A patch crowded with arginine and lysine poses a chemical problem: a binder must accommodate positive charges on flexible side chains while also covering the nonpolar surface between them. The target here, a Tox-REase-3 domain-containing protein from Listeria booriae, offered such a patch, mostly on helices and interspersed with glutamates and aromatic rings.

Target sequence: MRMESAGGTDSEGISSSPYSGDLVKVPKPDDAADLLAERVSGESRVRFENDPKGREFDVISDEFVAQAKPALNNLGTKVRSQMRATFEAAKRTGKKVYYQFEGEPAQEVIDKLYEYSERFGVEVVIDTTPLK

Starting binder, a 90-residue minibinder: QKKFRIRLSARDIRRLLRFIQRNGPSPRFQRLLDEAARKVAAADRDPNAESATFESLSPFAQEDAIEDVFQNSTDPEAAQEMLSLFEASQ

Folding the sequences together gives this model.
Amino acid sequence: MRMESAGGTDSEGISSSPYSGDLVKVPKPDDAADLLAERVSGESRVRFENDPKGREFDVISDEFVAQAKPALNNLGTKVRSQMRATFEAAKRTGKKVYYQFEGEPAQEVIDKLYEYSERFGVEVVIDTTPLK
Amino acid sequence: QKKFRIRLSARDIRRLLRFIQRNGPSPRFQRLLDEAARKVAAADRDPNAESATFESLSPFAQEDAIEDVFQNSTDPEAAQEMLSLFEASQ
């Protein structure tokens, strides 16, 4: 069934977005992603079938593109790259971003999330409640 | 082996990007930008990451590369010189 993300949102014809097509399960175990998926009622450990980069998301639900992280102490290039991909995917699919942290992350991490929320025009939810 | 580290605001990074575009970086600073560009491109899973240059990046990725230069610079003198030129131009 090819109805989920392709219908209606890209009215100009065939979508060229990498954030499109069916969600494909990533076989690698990830308990945090599974627990977050229960919290936000989404599918855990998924990627978009049309993403040639194979970017993985911890959870995608009807409302959110979501990630579960430890309480990060700083920003690095990989974290910023994941954030940009998460916000772009949310923008392209009409969803919000949800970040869950296992404790309070450094202020620079929170600040970056709000900076990207403003720049992409995508709402972000920051959840510091442990998954267990 | 403490590294030179300066945190710039998002606005200053954007202004510095425009300054670099107008005036061009020194050869030493260009090398720092290109080193950071390869790291950003690799993190973004670009298939051409090994050959990435600062100029080949999207503007959003260029901002990340600038941020990386000032957080992880391997040539603090060149980074400081660029920052001084930028501040003098304000």
């Amino acid at each position: 069934m090819r109805m989920e993300s392709a219908g209606g949102t890209d009215s100009e014809g065939i979508s060229s977005s990498p954030y499109s097509g069916d969600l494909v399960k990533v076989p690698k175990p990830d308990d945090a992603a599974d627990l977050l998926a229960e919290r936000v009622s989404g599918e855990s450990r998924v990627r978009f079938e049309n993403d040639p980069k194979g970017r993985e998301f911890d959870v995608i639900s009807d409302e959110f593109v979501a990630q579960a992280k430890p309480a990060l102490n700083n920003l690095g290039t990989k974290v910023r790259s994941q954030m940009r991909a998460t916000f772009e995917a949310a923008k392209r699919t009409g969803k919000k971003v949800y970040y869950q942290f296992e404790g309070e992350p450094a202020q620079e991490v929170i600040d970056k999330l709000y900076e990207y929320s403003e720049r992409f025009g995508v709402e972000v939810v920051i959840d510091t409640t442990p998954l267990k | 082996q403490k590294k030179f580290r300066i945190r710039l605001s998002a606005r200053d990074i954007r202004r510095l990007l425009r300054f670099i575009q107008r005036n061009g970086p020194s050869p030493r600073f260009q090398r720092l930008l290109d080193e950071a560009a390869r790291k950003v491109a690799a993190a973004d899973r670009d298939p051409n990451a090994e050959s990435a240059t600062f100029e080949s990046l999207s503007p959003f990725a260029q901002e990340d590369a600038i941020e990386d230069v000032f957080q992880n610079s391997t040539d603090p003198e060149a980074a400081q010189e660029m920052l001084s030129l930028f501040e003098a131009s304000q």

All structures and binding changes came from computational prediction, not laboratory measurement. Each mutant was made from the best binder so far, the incumbent, and compared with it.

## Mutant 1: Glu35Ala

Glu35Ala, in the binder's second helix, was predicted to be helpful and was carried forward. Neither residue made steady contact with the target, so contacts did not explain the gain. Alanine's preference for helices may have contributed.

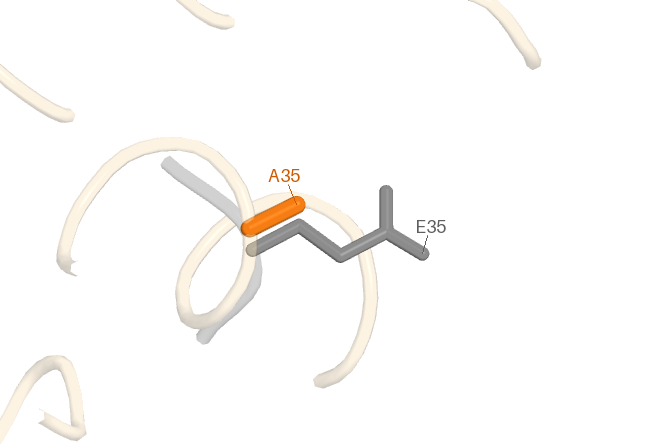
Glu35Ala, with no target residue near enough to draw; close-ups show old side chains in gray, new ones in orange and target residues in blue. Only one of the repeated predictions is pictured each time, with dashes for its possible hydrogen bonds; the text goes by what most predictions agree on, which may be fewer bonds.

## Mutant 2: Phe60Gln and Glu67Val

Phe60Gln and Glu67Val, both in the third helix, were predicted to be very harmful. Phe60 had rested against the target's Arg84, Arg119 and Phe120, while Glu67 formed salt bridges with its Arg80 and Lys112. The mutant could not be placed reliably, and either the lost ring or the lost charge could have been responsible.

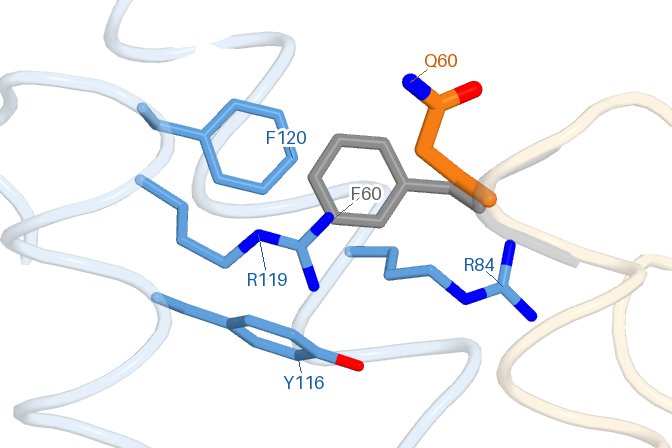
Phe60Gln, overlaid on the earlier pose, with target Arg84, Tyr116, Arg119 and Phe120.

## Mutant 3: Ala10Leu

In the first helix, Ala10Leu was predicted to be harmful. Alanine had sat against the target's Glu115, whereas leucine only grazed Glu115 and Arg119. Although binder Arg7 gained a salt bridge to target Asp111, the larger side chain apparently fitted less well.

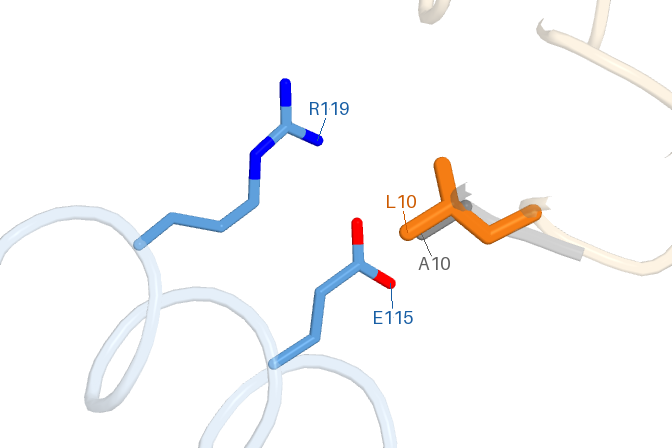
Ala10Leu with target Glu115 and Arg119.

## Mutant 4: Asp44Glu and Asp64Tyr

Together, Asp44Glu and Asp64Tyr were predicted to be severely harmful. Asp44, in the second helix, had paired with target Arg84 and hydrogen-bonded to Ser81. Asp64, in the third, had bridged target Arg80 and Arg84 and hydrogen-bonded to Tyr116. No dependable binding mode remained. Replacing a charge between arginines with a bulky ring was a plausible cause, though not an isolated one.

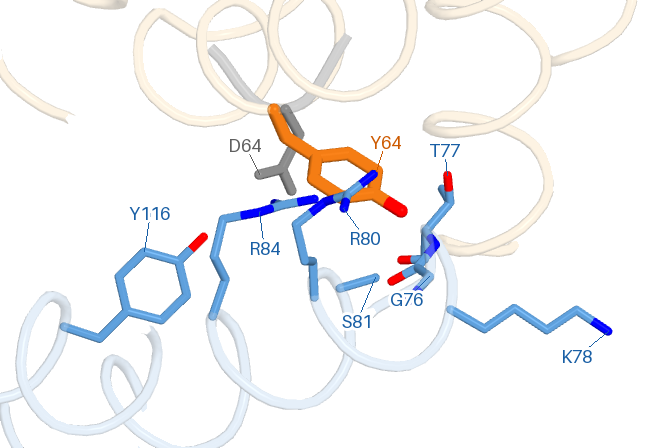
Asp64Tyr, overlaid on the earlier pose, with target Gly76, Thr77, Lys78, Arg80, Ser81, Arg84 and Tyr116.

## Mutant 5: Glu67Asp

Shortening an acid with Glu67Asp was predicted to be harmful. Aspartate kept the salt bridge to target Arg80 but no longer lay against that side chain or reached Lys112. Glutamate's extra methylene seemed necessary to serve both partners.

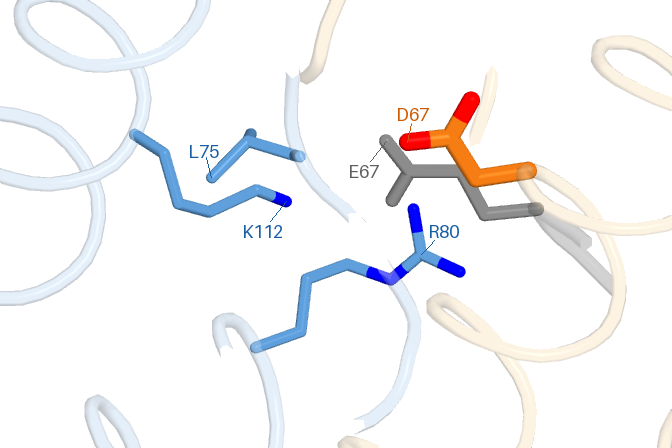
Glu67Asp with target Leu75, Arg80 and Lys112.

## Mutant 6: Asp64Glu

Lengthening an acid with Asp64Glu was predicted to be very harmful. The model could no longer settle on a complex, even though the charge was unchanged. Aspartate's short reach probably set the carboxylate just where target Arg80 and Arg84 could share it.

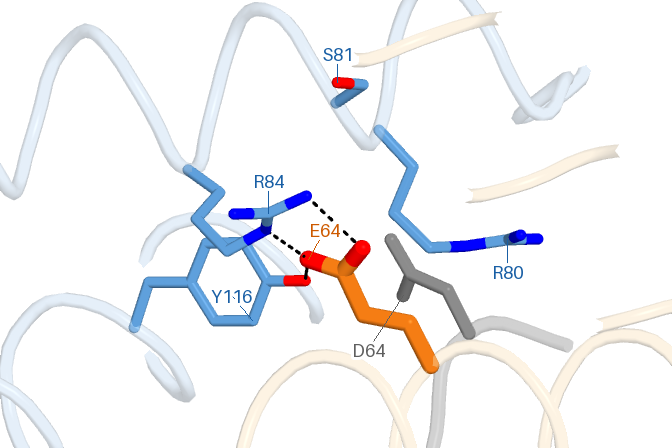
Asp64Glu with target Arg80, Ser81, Arg84 and Tyr116.

## Mutant 7: Ile13Arg and Val69Ala

Ile13Arg and Val69Ala, in the first and third helices, were predicted to be helpful, and both joined the incumbent. Neither original residue had steadily touched the target, nor did Ala69. Arg13 formed a salt bridge with target Glu115 despite approaching the like-charged Lys112, and binder Phe60 gained contact with target Tyr116. The new charge pair may have helped, but the mutations were not tested separately.

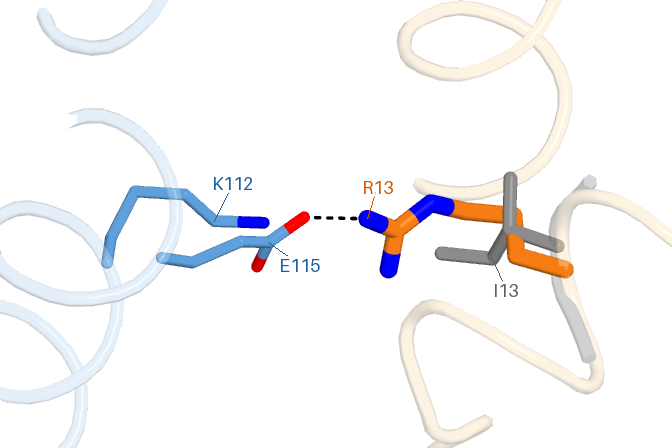
Ile13Arg with target Lys112 and Glu115.

## Mutant 8: Asp44Ser

Asp44Ser was predicted to be strongly harmful. Serine could still offer hydrogen bonds but had no charge to replace aspartate's salt bridge with target Arg84. The binder's placement became uncertain, suggesting that this charge pair anchored the second helix.

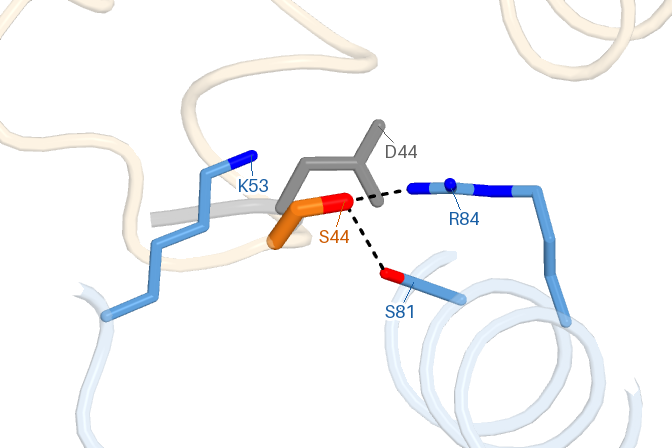
Asp44Ser with target Lys53, Ser81 and Arg84.

## Mutant 9: Glu63Trp

In the third helix, Glu63Trp was predicted to be very harmful. Tryptophan traded a salt bridge with target Arg119 for packing against it and a hydrogen bond to Glu115. Binder Phe60 lost contact with target Arg84 and Tyr116, and binder Asp64 lost its salt bridge to target Arg80, which paired with binder Asp68 instead. The large ring seemed to unsettle its neighbours as well as remove a charge.

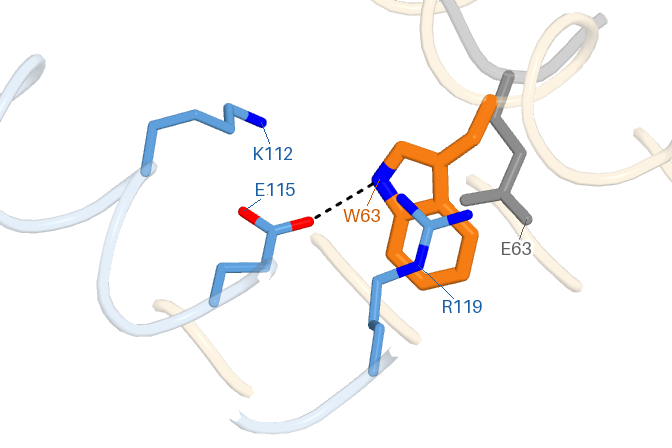
Glu63Trp with target Lys112, Glu115 and Arg119.

## Mutant 10: Asp44Phe and Phe60Val

Combining Asp44Phe with Phe60Val was predicted to be severely harmful. No credible complex emerged. The first mutation removed a partner of target Arg84, as Asp44Ser had, and the second left less side chain to cover target Arg84, Tyr116, Arg119 and Phe120. Their shares of the loss were unknown.

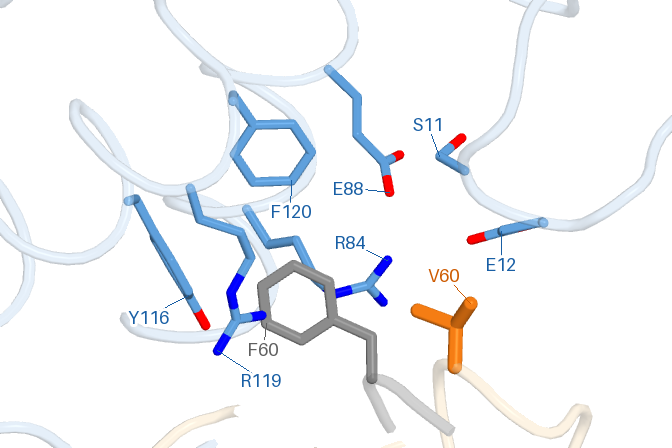
Phe60Val with target Ser11, Glu12, Arg84, Glu88, Tyr116, Arg119 and Phe120.

## Mutant 11: Glu63Gln and Asp64Glu

Glu63Gln with Asp64Glu was predicted to be very harmful. Glutamine neutralized the partner of target Arg119, and the binder found no reliable position. Since Asp64Glu alone had done similar damage, this said little about Gln63.

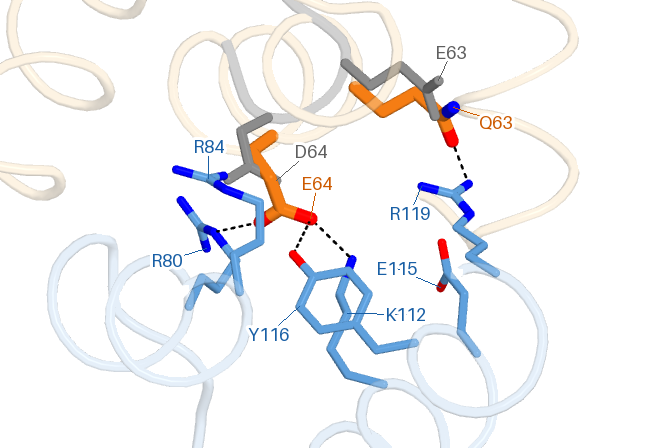
Glu63Gln and Asp64Glu with target Arg80, Arg84, Lys112, Glu115, Tyr116 and Arg119.

## Mutant 12: Ala10Val and Asp64Glu

The pairing of Ala10Val and Asp64Glu was predicted to be highly harmful. Valine added bulk where alanine had met target Glu115, but the complex was too uncertain to interpret. The longer acid facing target Arg80 and Arg84 was probably sufficient explanation.

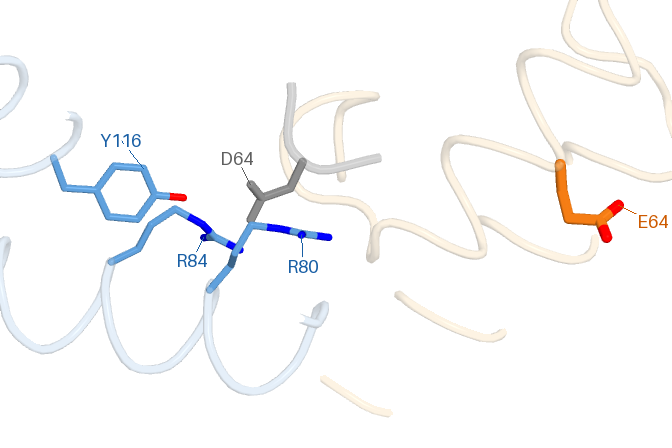
Asp64Glu, overlaid on the earlier pose, with target Arg80, Arg84 and Tyr116.

## Mutant 13: Leu16Phe and Phe60Met

Leu16Phe and Phe60Met were predicted to be helpful, and both were kept. Position 16, in the first helix, had no steady target contact before or after. Met60 touched the same target residues as phenylalanine: Arg84, Tyr116, Arg119 and Phe120. A flexible nonpolar chain may suit that surface, but the contacts neither explained the gain nor showed which mutation produced it.

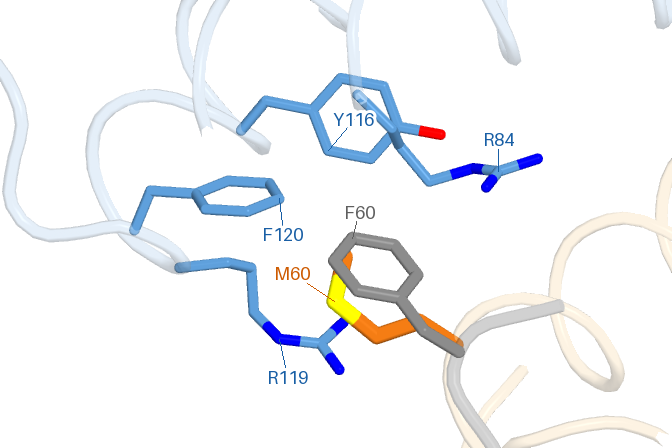
Phe60Met with target Arg84, Tyr116, Arg119 and Phe120.

## Mutant 14: Arg13Lys

The charge-preserving Arg13Lys was predicted to be harmful. Lysine retained both the salt bridge to target Glu115 and the proximity to Lys112, so the contacts offered no reason. Arginine's broader guanidinium group may have engaged the carboxylate better.

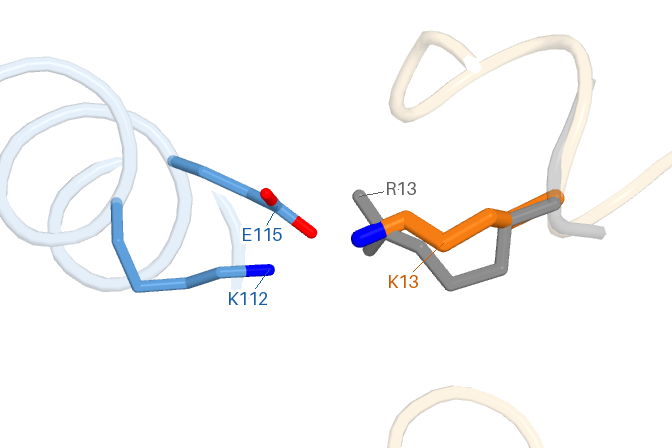
Arg13Lys with target Lys112 and Glu115.

## Mutant 15: Val40Phe

In the second helix, Val40Phe was predicted to be very harmful. Valine had touched only target Thr77, while phenylalanine also pressed against Arg80 and Arg84. Binder Asp64 gained links to target Lys112 and Tyr116, but binder Glu67 neared the like-charged target Glu115. Binder Ala43 and Asp46 lost their bonds to the target loop at Arg55 and Lys53, respectively. The added bulk probably shifted the binder.

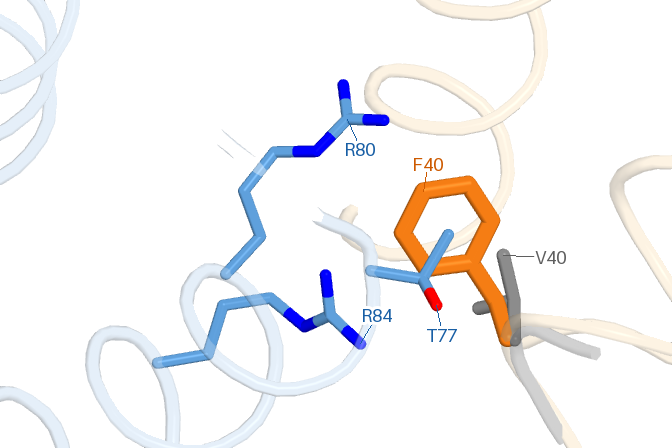
Val40Phe with target Thr77, Arg80 and Arg84.

## Mutant 16: Lys39Leu and Asp44Glu

Lys39Leu and Asp44Glu, both in the second helix, were predicted to be harmless, but brought no clear gain and were not kept. Leucine, like lysine, only brushed target Thr77. Glu44 preserved the salt bridge to target Arg84 while losing the hydrogen bonds to Ser81, and binder Ala43 lost contact with target Arg55, Thr77 and Ser81. This tolerance suggested that charge mattered more than length at position 44, and pointed to Asp64Tyr as the main problem in mutant 4.

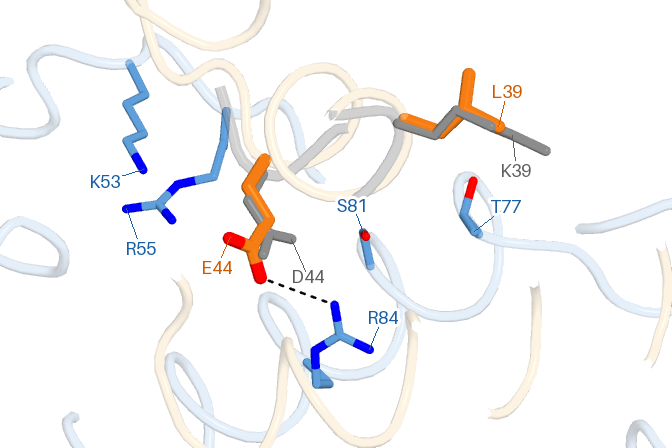
Lys39Leu and Asp44Glu with target Lys53, Arg55, Thr77, Ser81 and Arg84.

## Mutant 17: Ala10Ile and Asp68His

Ala10Ile together with Asp68His was predicted to be harmful. Isoleucine touched target Arg119 as well as Glu115, and His68, in the third helix, kept aspartate's hydrogen bond to target Thr77. However, binder Val40 and Ala43 came away from Thr77, and binder Arg13 approached the like-charged target Arg119. The result echoed Ala10Leu, although either mutation could have contributed.

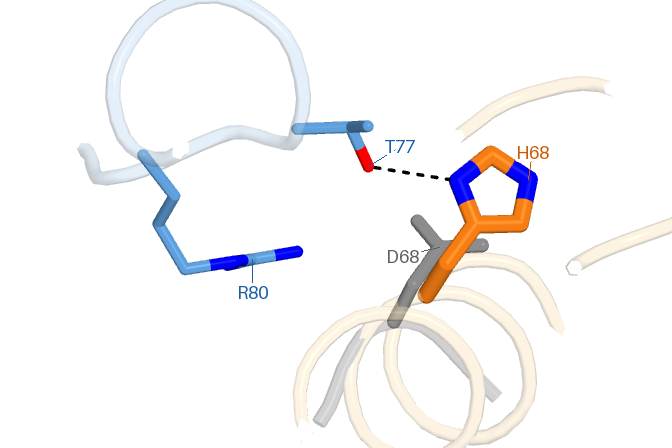
Asp68His with target Thr77 and Arg80.

## What the predictions favored

The best design was mutant 13, carrying Ile13Arg, Leu16Phe, Glu35Ala, Phe60Met and Val69Ala. It was predicted to be far better than the start, with a confidently modelled interface.

Final sequence: QKKFRIRLSARDRRRFLRFIQRNGPSPRFQRLLDAAARKVAAADRDPNAESATFESLSPMAQEDAIEDAFQNSTDPEAAQEMLSLFEASQ

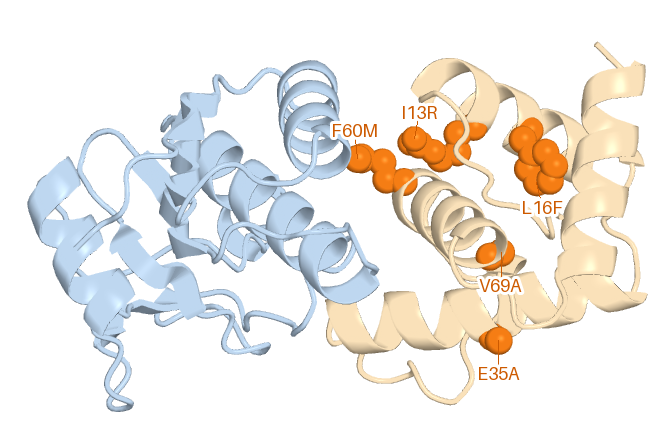
The final complex, with the target in pale blue, the binder in pale orange and side chains that differ from the start as orange spheres.

The predictions favored binder acids matched to the target's positive charges. Position 64 needed the short aspartate between target Arg80 and Arg84, and position 67 the longer glutamate to span Arg80 and Lys112. Glutamate suited position 63, opposite target Arg119, while position 44 appeared to accept either acid against Arg84.

Around these, the models favored a sizeable nonpolar residue, methionine or phenylalanine, at binder position 60 over target Tyr116 and Phe120. They preferred arginine to lysine at position 13, facing target Glu115, and compact side chains at positions 10 and 40. The changes to avoid were removing the central acids, altering their length at 64 or 67, and adding bulk at 10, 40 or 63, even where it created new contacts.